The target is a DUF3426 domain-containing protein from an unclassified Nitrospira: MGNFIWGIILTFGVLAYVGSHDQSDASARVDQVHSDYDFGVVNGEPDAGVVVKGTITNVGQQGTIRVKVHLSTSEGEWDREQNVVFRAGERKELRWFFHEPTVNVSNVQSRVSASP

The starting design is a 93-residue helical minibinder: SEIMDVVDEFFDAMKGNDSDKLKKYMDKIVKLIMAGASEKDLKKALEKNLPGIDVEKLVEEINEALKEAGGDEKLFRRLLIALIFDAYKESKQ

A model of the two together, with the target as the first chain:
């Protein structure tokens, strides 16, 4: 009697938990960040600007990781943000294009933060 | 000539919005110009790919950028990117 009721409860809990659980189970690690003046695409057109590349690994379960990129330069500061789905253990190289800096930009610093 | 081929490939990558190819071919153009690629061939390739642009003036600006860079490849690359993309945007008006 008790084992049968426990079996049903566990099955329901596992299904509900799996269906609602993807954000809390992901765990992001930012492995490498670099930036350079390079090329990107804006509104379907190629353009020049600062490209930030970041390598991010999900060291947890499958889920969505919110990635924030802050670019600070002699010409200003800008942010990009995206939500990216990572499989368990998946490592991705992500890139962000900032068209705002000019060729004369200096003191380029980028920070990438990632969290479920 | 090599510079003409690489410039054509660069502008083909512009049409295809291929950022990896844009970087690849820009890096090749930078090295060829710094190695003394034919100015005449460069002018021809730019004229072909940038209709309506005063390419003689653009090539003069590239030569001034080369002098300003003083052998610094990274600095020349930044200056060249700015010159080419400004010309490309102007050609699209």
């Amino acid at each position: 009697m008790g084992n049968f009721i426990w079996g049903i409860i566990l099955t329901f809990g596992v299904l509900a938990y799996v269906g609602s659980h993807d954000q809390s189970d992901a765990s992001a690690r930012v492995d490498q960040v670099h930036s350079d003046y390079d090329f990107g695409v804006v509104n379907g057109e190629p353009d020049a600007g600062v490209v930030v590349k970041g390598t991010i690994t999900n060291v947890g379960q499958q889920g969505t990781i919110r990635v924030k990129v802050h670019l600070s330069t002699s010409e200003g500061e800008w942010d990009r943000e995206q939500n990216v789905v990572f499989r368990a253990g998946e490592r991705k190289e992500l890139r962000w294009f900032f068209h705002e800096p000019t060729v004369n930009v200096s003191n380029v610093q980028s920070r990438v933060s990632a969290s479920p | 000539s090599e510079i003409m081929d690489v410039v054509d490939e660069f502008f083909d990558a512009m049409k295809g919005n291929d950022s990896d190819k844009l970087k690849k071919y820009m890096d090749k153009i930078v090295k060829l110009i710094m190695a003394g690629a034919s100015e005449k061939d460069l002018k021809k390739a730019l004229e072909k790919n940038l209709p309506g642009i005063d390419v003689e003036k653009l090539v003069e600006e590239i030569n001034e950028a080369l002098k300003e860079a003083g052998g610094d490849e990274k600095l020349f690359r930044r200056l060249l990117i700015a010159l080419i993309f400004d010309a490309y945007k102007e050609s699209k008006q």

The site lies mostly on the target's strands. Target Phe39 meets binder Leu22, Met26, Ile81 and Phe85, while target Tyr37, Pro46 and Val103 offer further nonpolar surface. The target's acidic Asp38 pairs with binder Lys23 and Arg77, and its Asp47 with binder Lys89. Every structure and outcome here is a computed prediction, untested by experiment. Each round alters the best design so far, called the incumbent.

## Round 1: positions 23 and 88

What happens on changing binder lysine 23 to isoleucine in helix 2 and tyrosine 88 to glycine in helix 5?

The pair is predicted to be neutral, so the starting design stays. Isoleucine cannot keep Lys23's salt bridge to target Asp38, and glycine removes a ring that only grazes target Glu45. The variant cannot be placed reliably, leaving its contacts unknown.

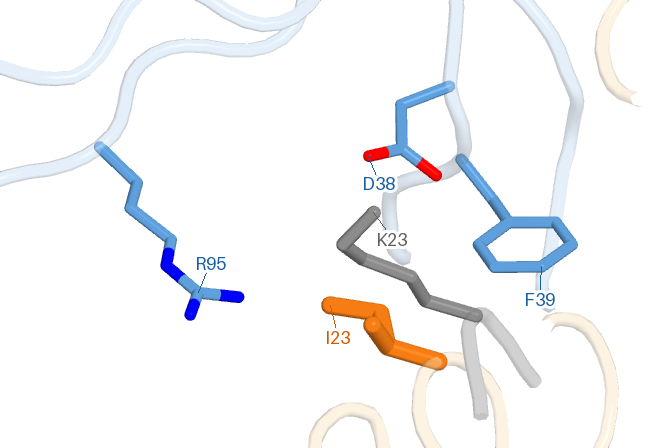
Lysine 23 to isoleucine appears with the old side chain gray, the new one orange, and target Asp38, Phe39 and Arg95 blue. Dashes in these pictures mark polar contacts in a single prediction; the text follows the consensus of the predictions, so the two can differ.

## Round 2: position 78

Does reversing a charge in helix 5, arginine 78 to aspartate, matter?

The ranking hardly moves, and the substitution is set aside. Binder Arg78 rests against target Tyr37 and hydrogen-bonds to the backbone of target Val105. With no trustworthy pose for the variant, contacts cannot explain the tie.

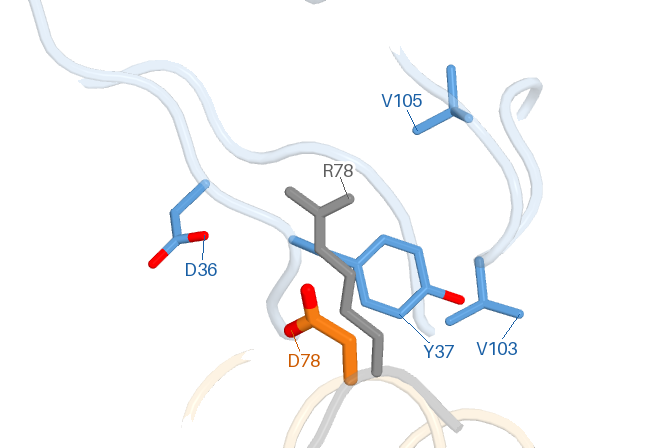
Arginine 78 to aspartate is shown beside target Tyr37, Val103 and Val105.

## Round 3: position 23

How about a reversal in helix 2, lysine 23 to glutamate?

Predicted affinity increases, and Glu23 joins the incumbent. It gives up the salt bridge to target Asp38 and lies against that like charge, but pairs with target Lys53 and Arg95. These basic partners probably outweigh the repulsion, a reason to read the whole charged neighborhood. Binder Arg78 also gains packing against target Val105.

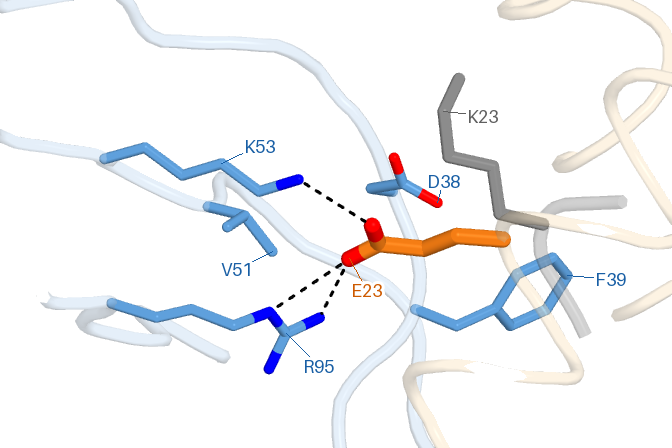
Lysine 23 to glutamate is shown among target Asp38, Lys53 and Arg95.

## Round 4: position 81

What follows from isoleucine 81 to arginine, in helix 5?

The variant ranks far worse and is dropped. Binder Ile81 lies against the rings of target Tyr37 and Phe39, where burying a long, charged side chain is plausibly costly. No dependable pose emerges to confirm this.

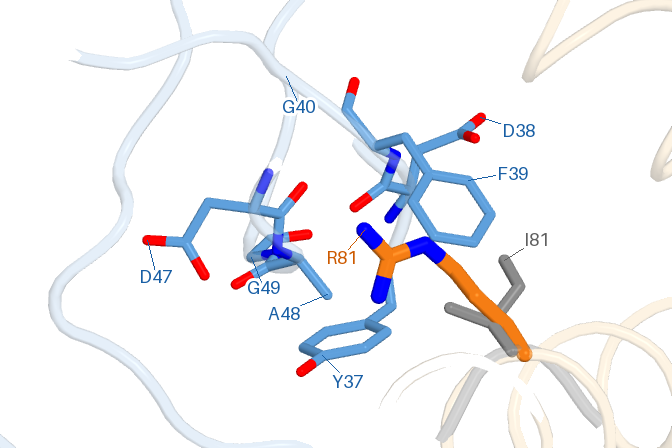
Isoleucine 81 to arginine is laid onto the earlier design's pose, near target Tyr37, Asp38 and Phe39.

## Round 5: position 26

And methionine 26 to arginine, in helix 2?

This is predicted to be deleterious, so Met26 stays. Its flexible, nonpolar side chain touches target Phe39 and probably suits that ring better than a charge does, although the variant's placement is uncertain.

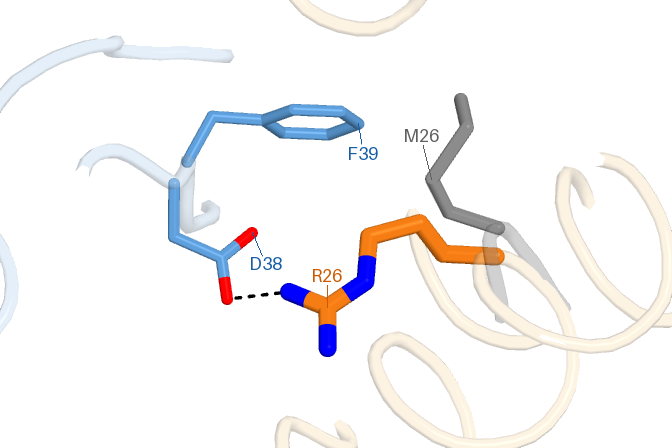
Methionine 26 to arginine is drawn with target Asp38 and Phe39.

## Round 6: position 85

What does a smaller side chain in helix 5, phenylalanine 85 to valine, bring?

Predicted affinity increases greatly, and Val85 is carried forward. Valine keeps the contacts with target Phe39, Asp47 and Ala48 but no longer reaches Pro46. Binder Lys89 now packs against target Asp47, while binder Arg78 loses its packing with target Val105. Perhaps the ring crowds this spot, but the contacts alone do not explain so large a gain.

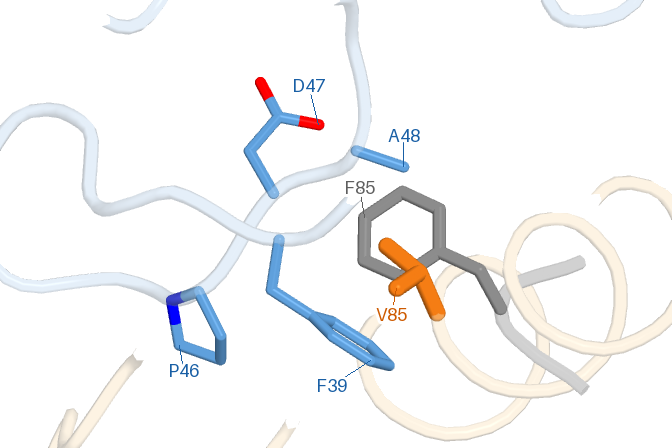
Phenylalanine 85 to valine is shown against target Phe39, Pro46, Asp47 and Ala48.

## Round 7: positions 82 and 88

How does helix 5 take alanine 82 to serine together with tyrosine 88 to tryptophan?

The computed effect is neutral, and neither is kept. Serine touches target Val103 as alanine does. Tryptophan retains tyrosine's contact with target Pro46 and extends to Glu45, while binder Lys89 loses its packing against target Asp47. The broader ring brings no evident advantage in this pairing.

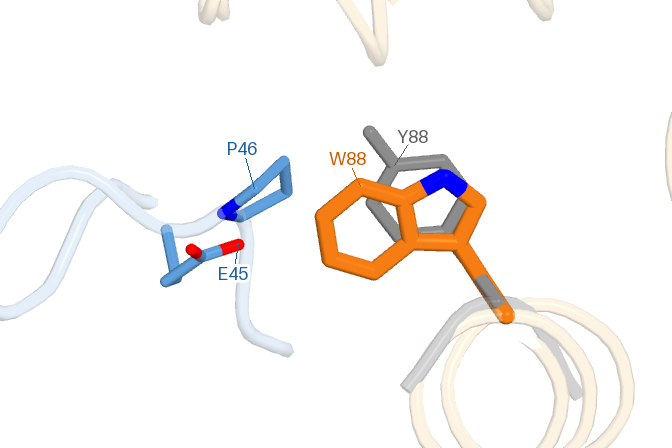
Tyrosine 88 to tryptophan appears beside target Glu45 and Pro46.

## Round 8: positions 14 and 77

What of methionine 14 to tyrosine in helix 1, with arginine 77 to lysine in helix 5?

Together they are computed to be strongly unfavorable, and the incumbent stands. Binder Tyr14 keeps the contact with target Pro46 and adds Phe39. Binder Lys77 preserves the salt bridge to target Asp38 but lacks arginine's hydrogen bond to the backbone of target Tyr37, and binder Lys89 loses its packing. The missing bond or the bulkier tyrosine could be responsible; this round cannot separate them.

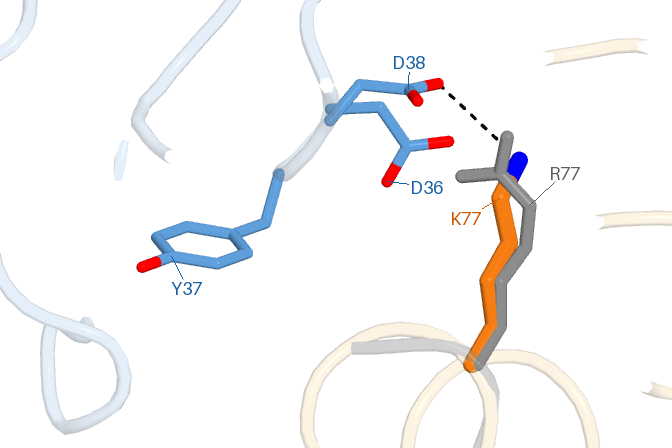
Arginine 77 to lysine is drawn with target Asp36, Tyr37 and Asp38.

## Round 9: position 23

Where does glutamate 23 to valine, in helix 2, leave the design?

Predicted affinity decreases sharply, so Glu23 remains. Valine only brushes target Asp38 and cannot pair with target Lys53 or Arg95. Binder Lys89 again loses its packing, but that also happens in the neutral round 7, making the lost salt bridges the likelier cause.

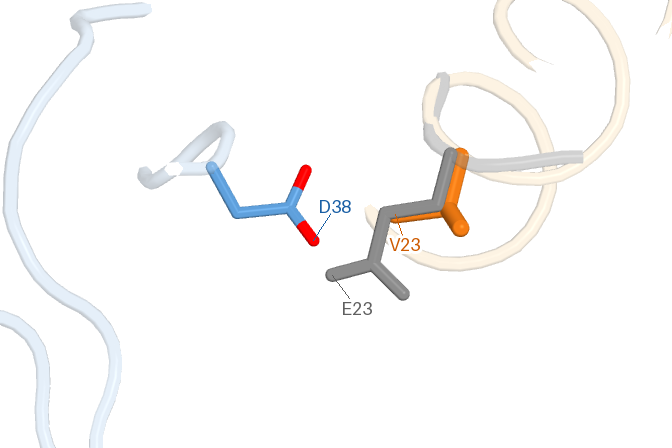
Glutamate 23 to valine is shown near target Asp38, with the old binder laid onto the new pose.

## Round 10: positions 22 and 78

What comes of leucine 22 to methionine in helix 2, plus arginine 78 to glutamine in helix 5?

The pair ranks better, and both enter the incumbent. Binder Met22 meets target Phe39, as leucine does. Binder Gln78 gives up packing against target Val103, yet still rests on target Tyr37 and hydrogen-bonds to the backbone of Val103 and Val105, which needs no charge. Elsewhere, binder Asp20 gains a salt bridge to target Arg95. Neither substitution can be credited alone.

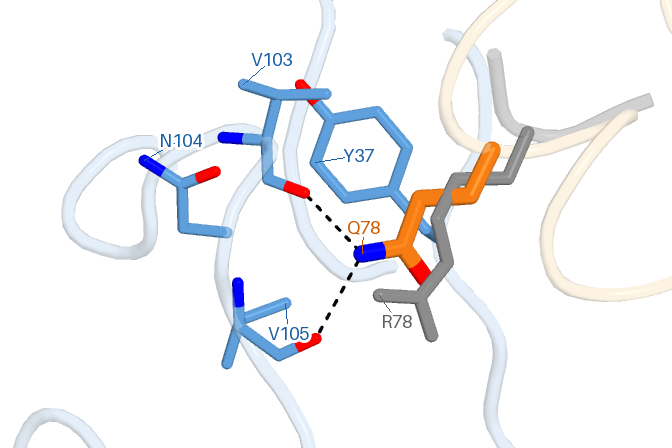
Arginine 78 to glutamine appears with target Tyr37, Val103 and Val105.

## Round 11: position 23

How does a large aromatic fare in helix 2, with glutamate 23 to tryptophan?

It ranks worse and is discarded. Binder Trp23 spreads over target Asp38, Phe39, Val51, Lys53 and Arg95, hydrogen-bonding to Asp38 and the Phe39 backbone. Glutamate's salt bridges disappear, as does the packing of binder Lys89. Charge pairing seems to be worth more here than broad coverage.

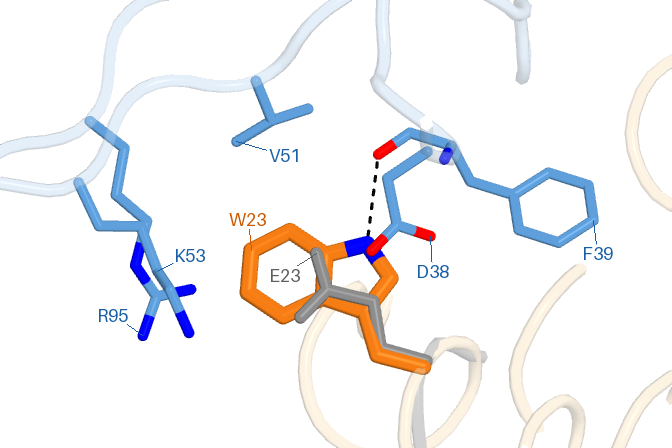
Glutamate 23 to tryptophan is shown among target Asp38, Phe39, Val51, Lys53 and Arg95.

## Round 12: positions 17 and 78

What if asparagine 17 to aspartate, in a binder loop, accompanies glutamine 78 to leucine in helix 5?

The combination is predicted to be highly deleterious and is not kept. Binder Asp17 still touches target Val41 but loses the hydrogen bond to the backbone of target Gly44. Binder Leu78 lies against target Tyr37 and Val103 without glutamine's backbone bonds, and binder Asp20 switches from target Arg95 to Lys53. Lost hydrogen bonds are a plausible cause, though each position's share is unknown.

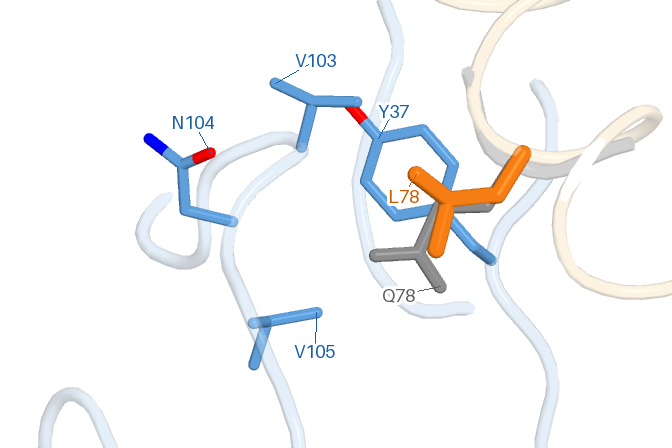
Glutamine 78 to leucine is drawn beside target Tyr37, Val103 and Val105.

## Round 13: position 19

Does removing a hydroxyl in helix 2, serine 19 to alanine, make a difference?

Predicted affinity is about the same, and Ser19 stays. Serine only skims target Phe39, Gly40, Val41 and Arg95, and alanine skims Phe39 and Arg95, so little seems to depend on this side chain. Binder Lys89 loses its packing without evident cost.

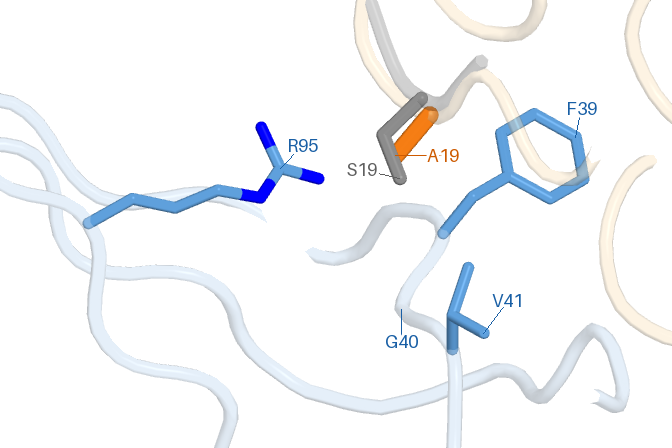
Serine 19 to alanine appears near target Phe39, Gly40, Val41 and Arg95.

## Round 14: positions 81 and 85

What results from combining isoleucine 81 to arginine with valine 85 to phenylalanine in helix 5?

This variant ranks far worse, leaving the incumbent in place. Binder Ile81 contacts target Tyr37, Asp38 and Phe39, while binder Val85 contacts target Phe39, Asp47 and Ala48. The replacements yield no reliable pose, but the outcome agrees with rounds 4 and 6, which test each position separately.

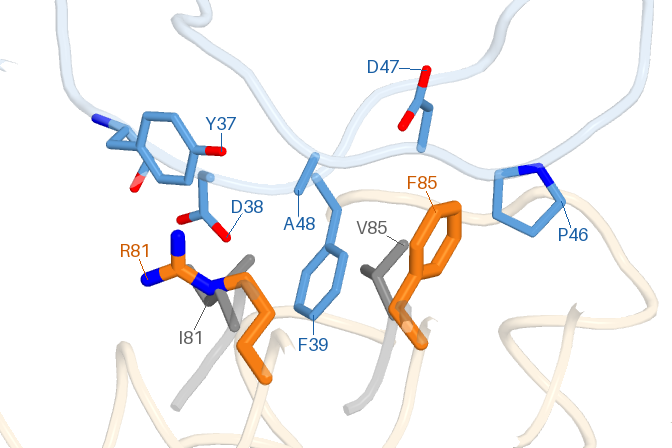
Isoleucine 81 to arginine and valine 85 to phenylalanine are shown with target Tyr37, Phe39, Pro46 and Asp47.

## Round 15: position 74

What is the effect of lysine 74 to arginine, in helix 5?

It is predicted to be neutral and is not adopted. Lysine scarcely reaches target Asp36, whereas arginine forms a salt bridge with it. The cost of shedding water and fixing a flexible side chain may cancel the attraction.

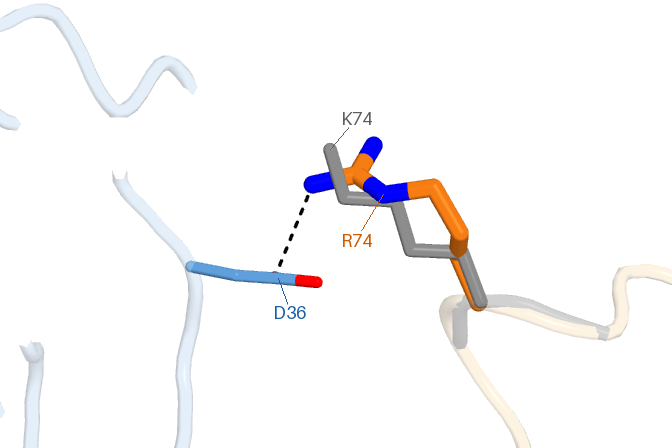
Lysine 74 to arginine is drawn next to target Asp36.

## Round 16: position 92

And lysine 92 to isoleucine, near the binder's C terminus in helix 5?

The design ranks about level, so Lys92 is retained. Its salt bridge to target Glu45 gives way to a glancing contact, suggesting that this charge pair contributes little.

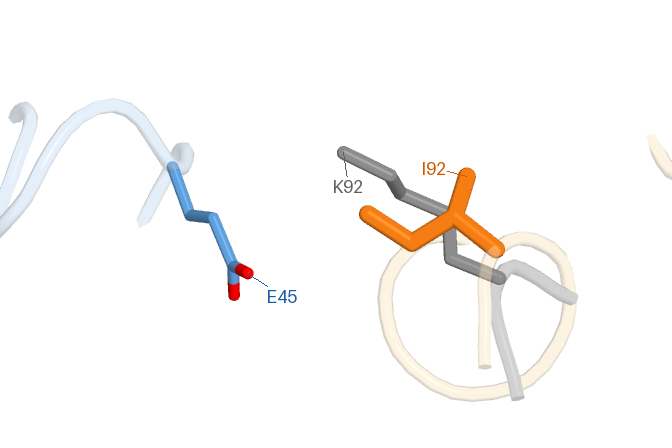
Lysine 92 to isoleucine is shown beside target Glu45.

## The design and the site

The best design overall is: SEIMDVVDEFFDAMKGNDSDKMEKYMDKIVKLIMAGASEKDLKKALEKNLPGIDVEKLVEEINEALKEAGGDEKLFRQLLIALIVDAYKESKQ

It carries Met22, Glu23, Gln78 and Val85, ranks far better than the start, and has a confidently predicted interface.

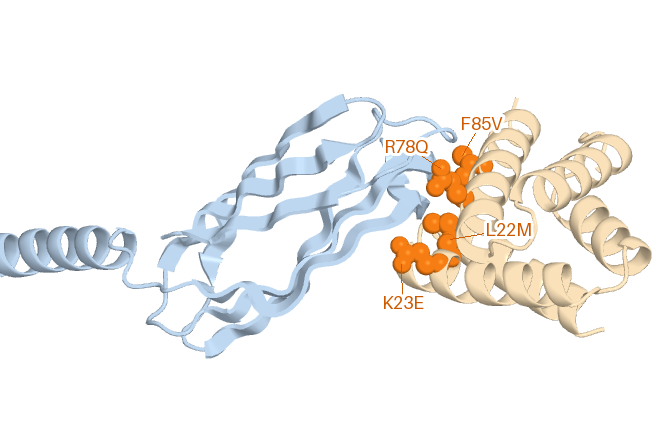
The whole complex shows the target pale blue, the binder pale orange, and side chains that differ from the start as orange spheres.

What, then, does this target want? The predictions favor a nonpolar cradle around target Phe39, built from binder Phe10, Met14, Met22, Met26, Ile81 and Val85. Within it, they prefer compact valine to phenylalanine at 85 and disfavor arginine at 26 or 81. At binder position 23, they favor glutamate, which reaches target Lys53 and Arg95, over lysine, valine or tryptophan.

They also favor keeping binder Asn17, Arg77 and Gln78, polar residues that hydrogen-bond to the target's backbone, although that evidence comes from paired substitutions. Adding a salt bridge at binder position 74 or removing one at 92 changes predicted affinity little, so the location of a charge pair appears to matter more than its mere presence.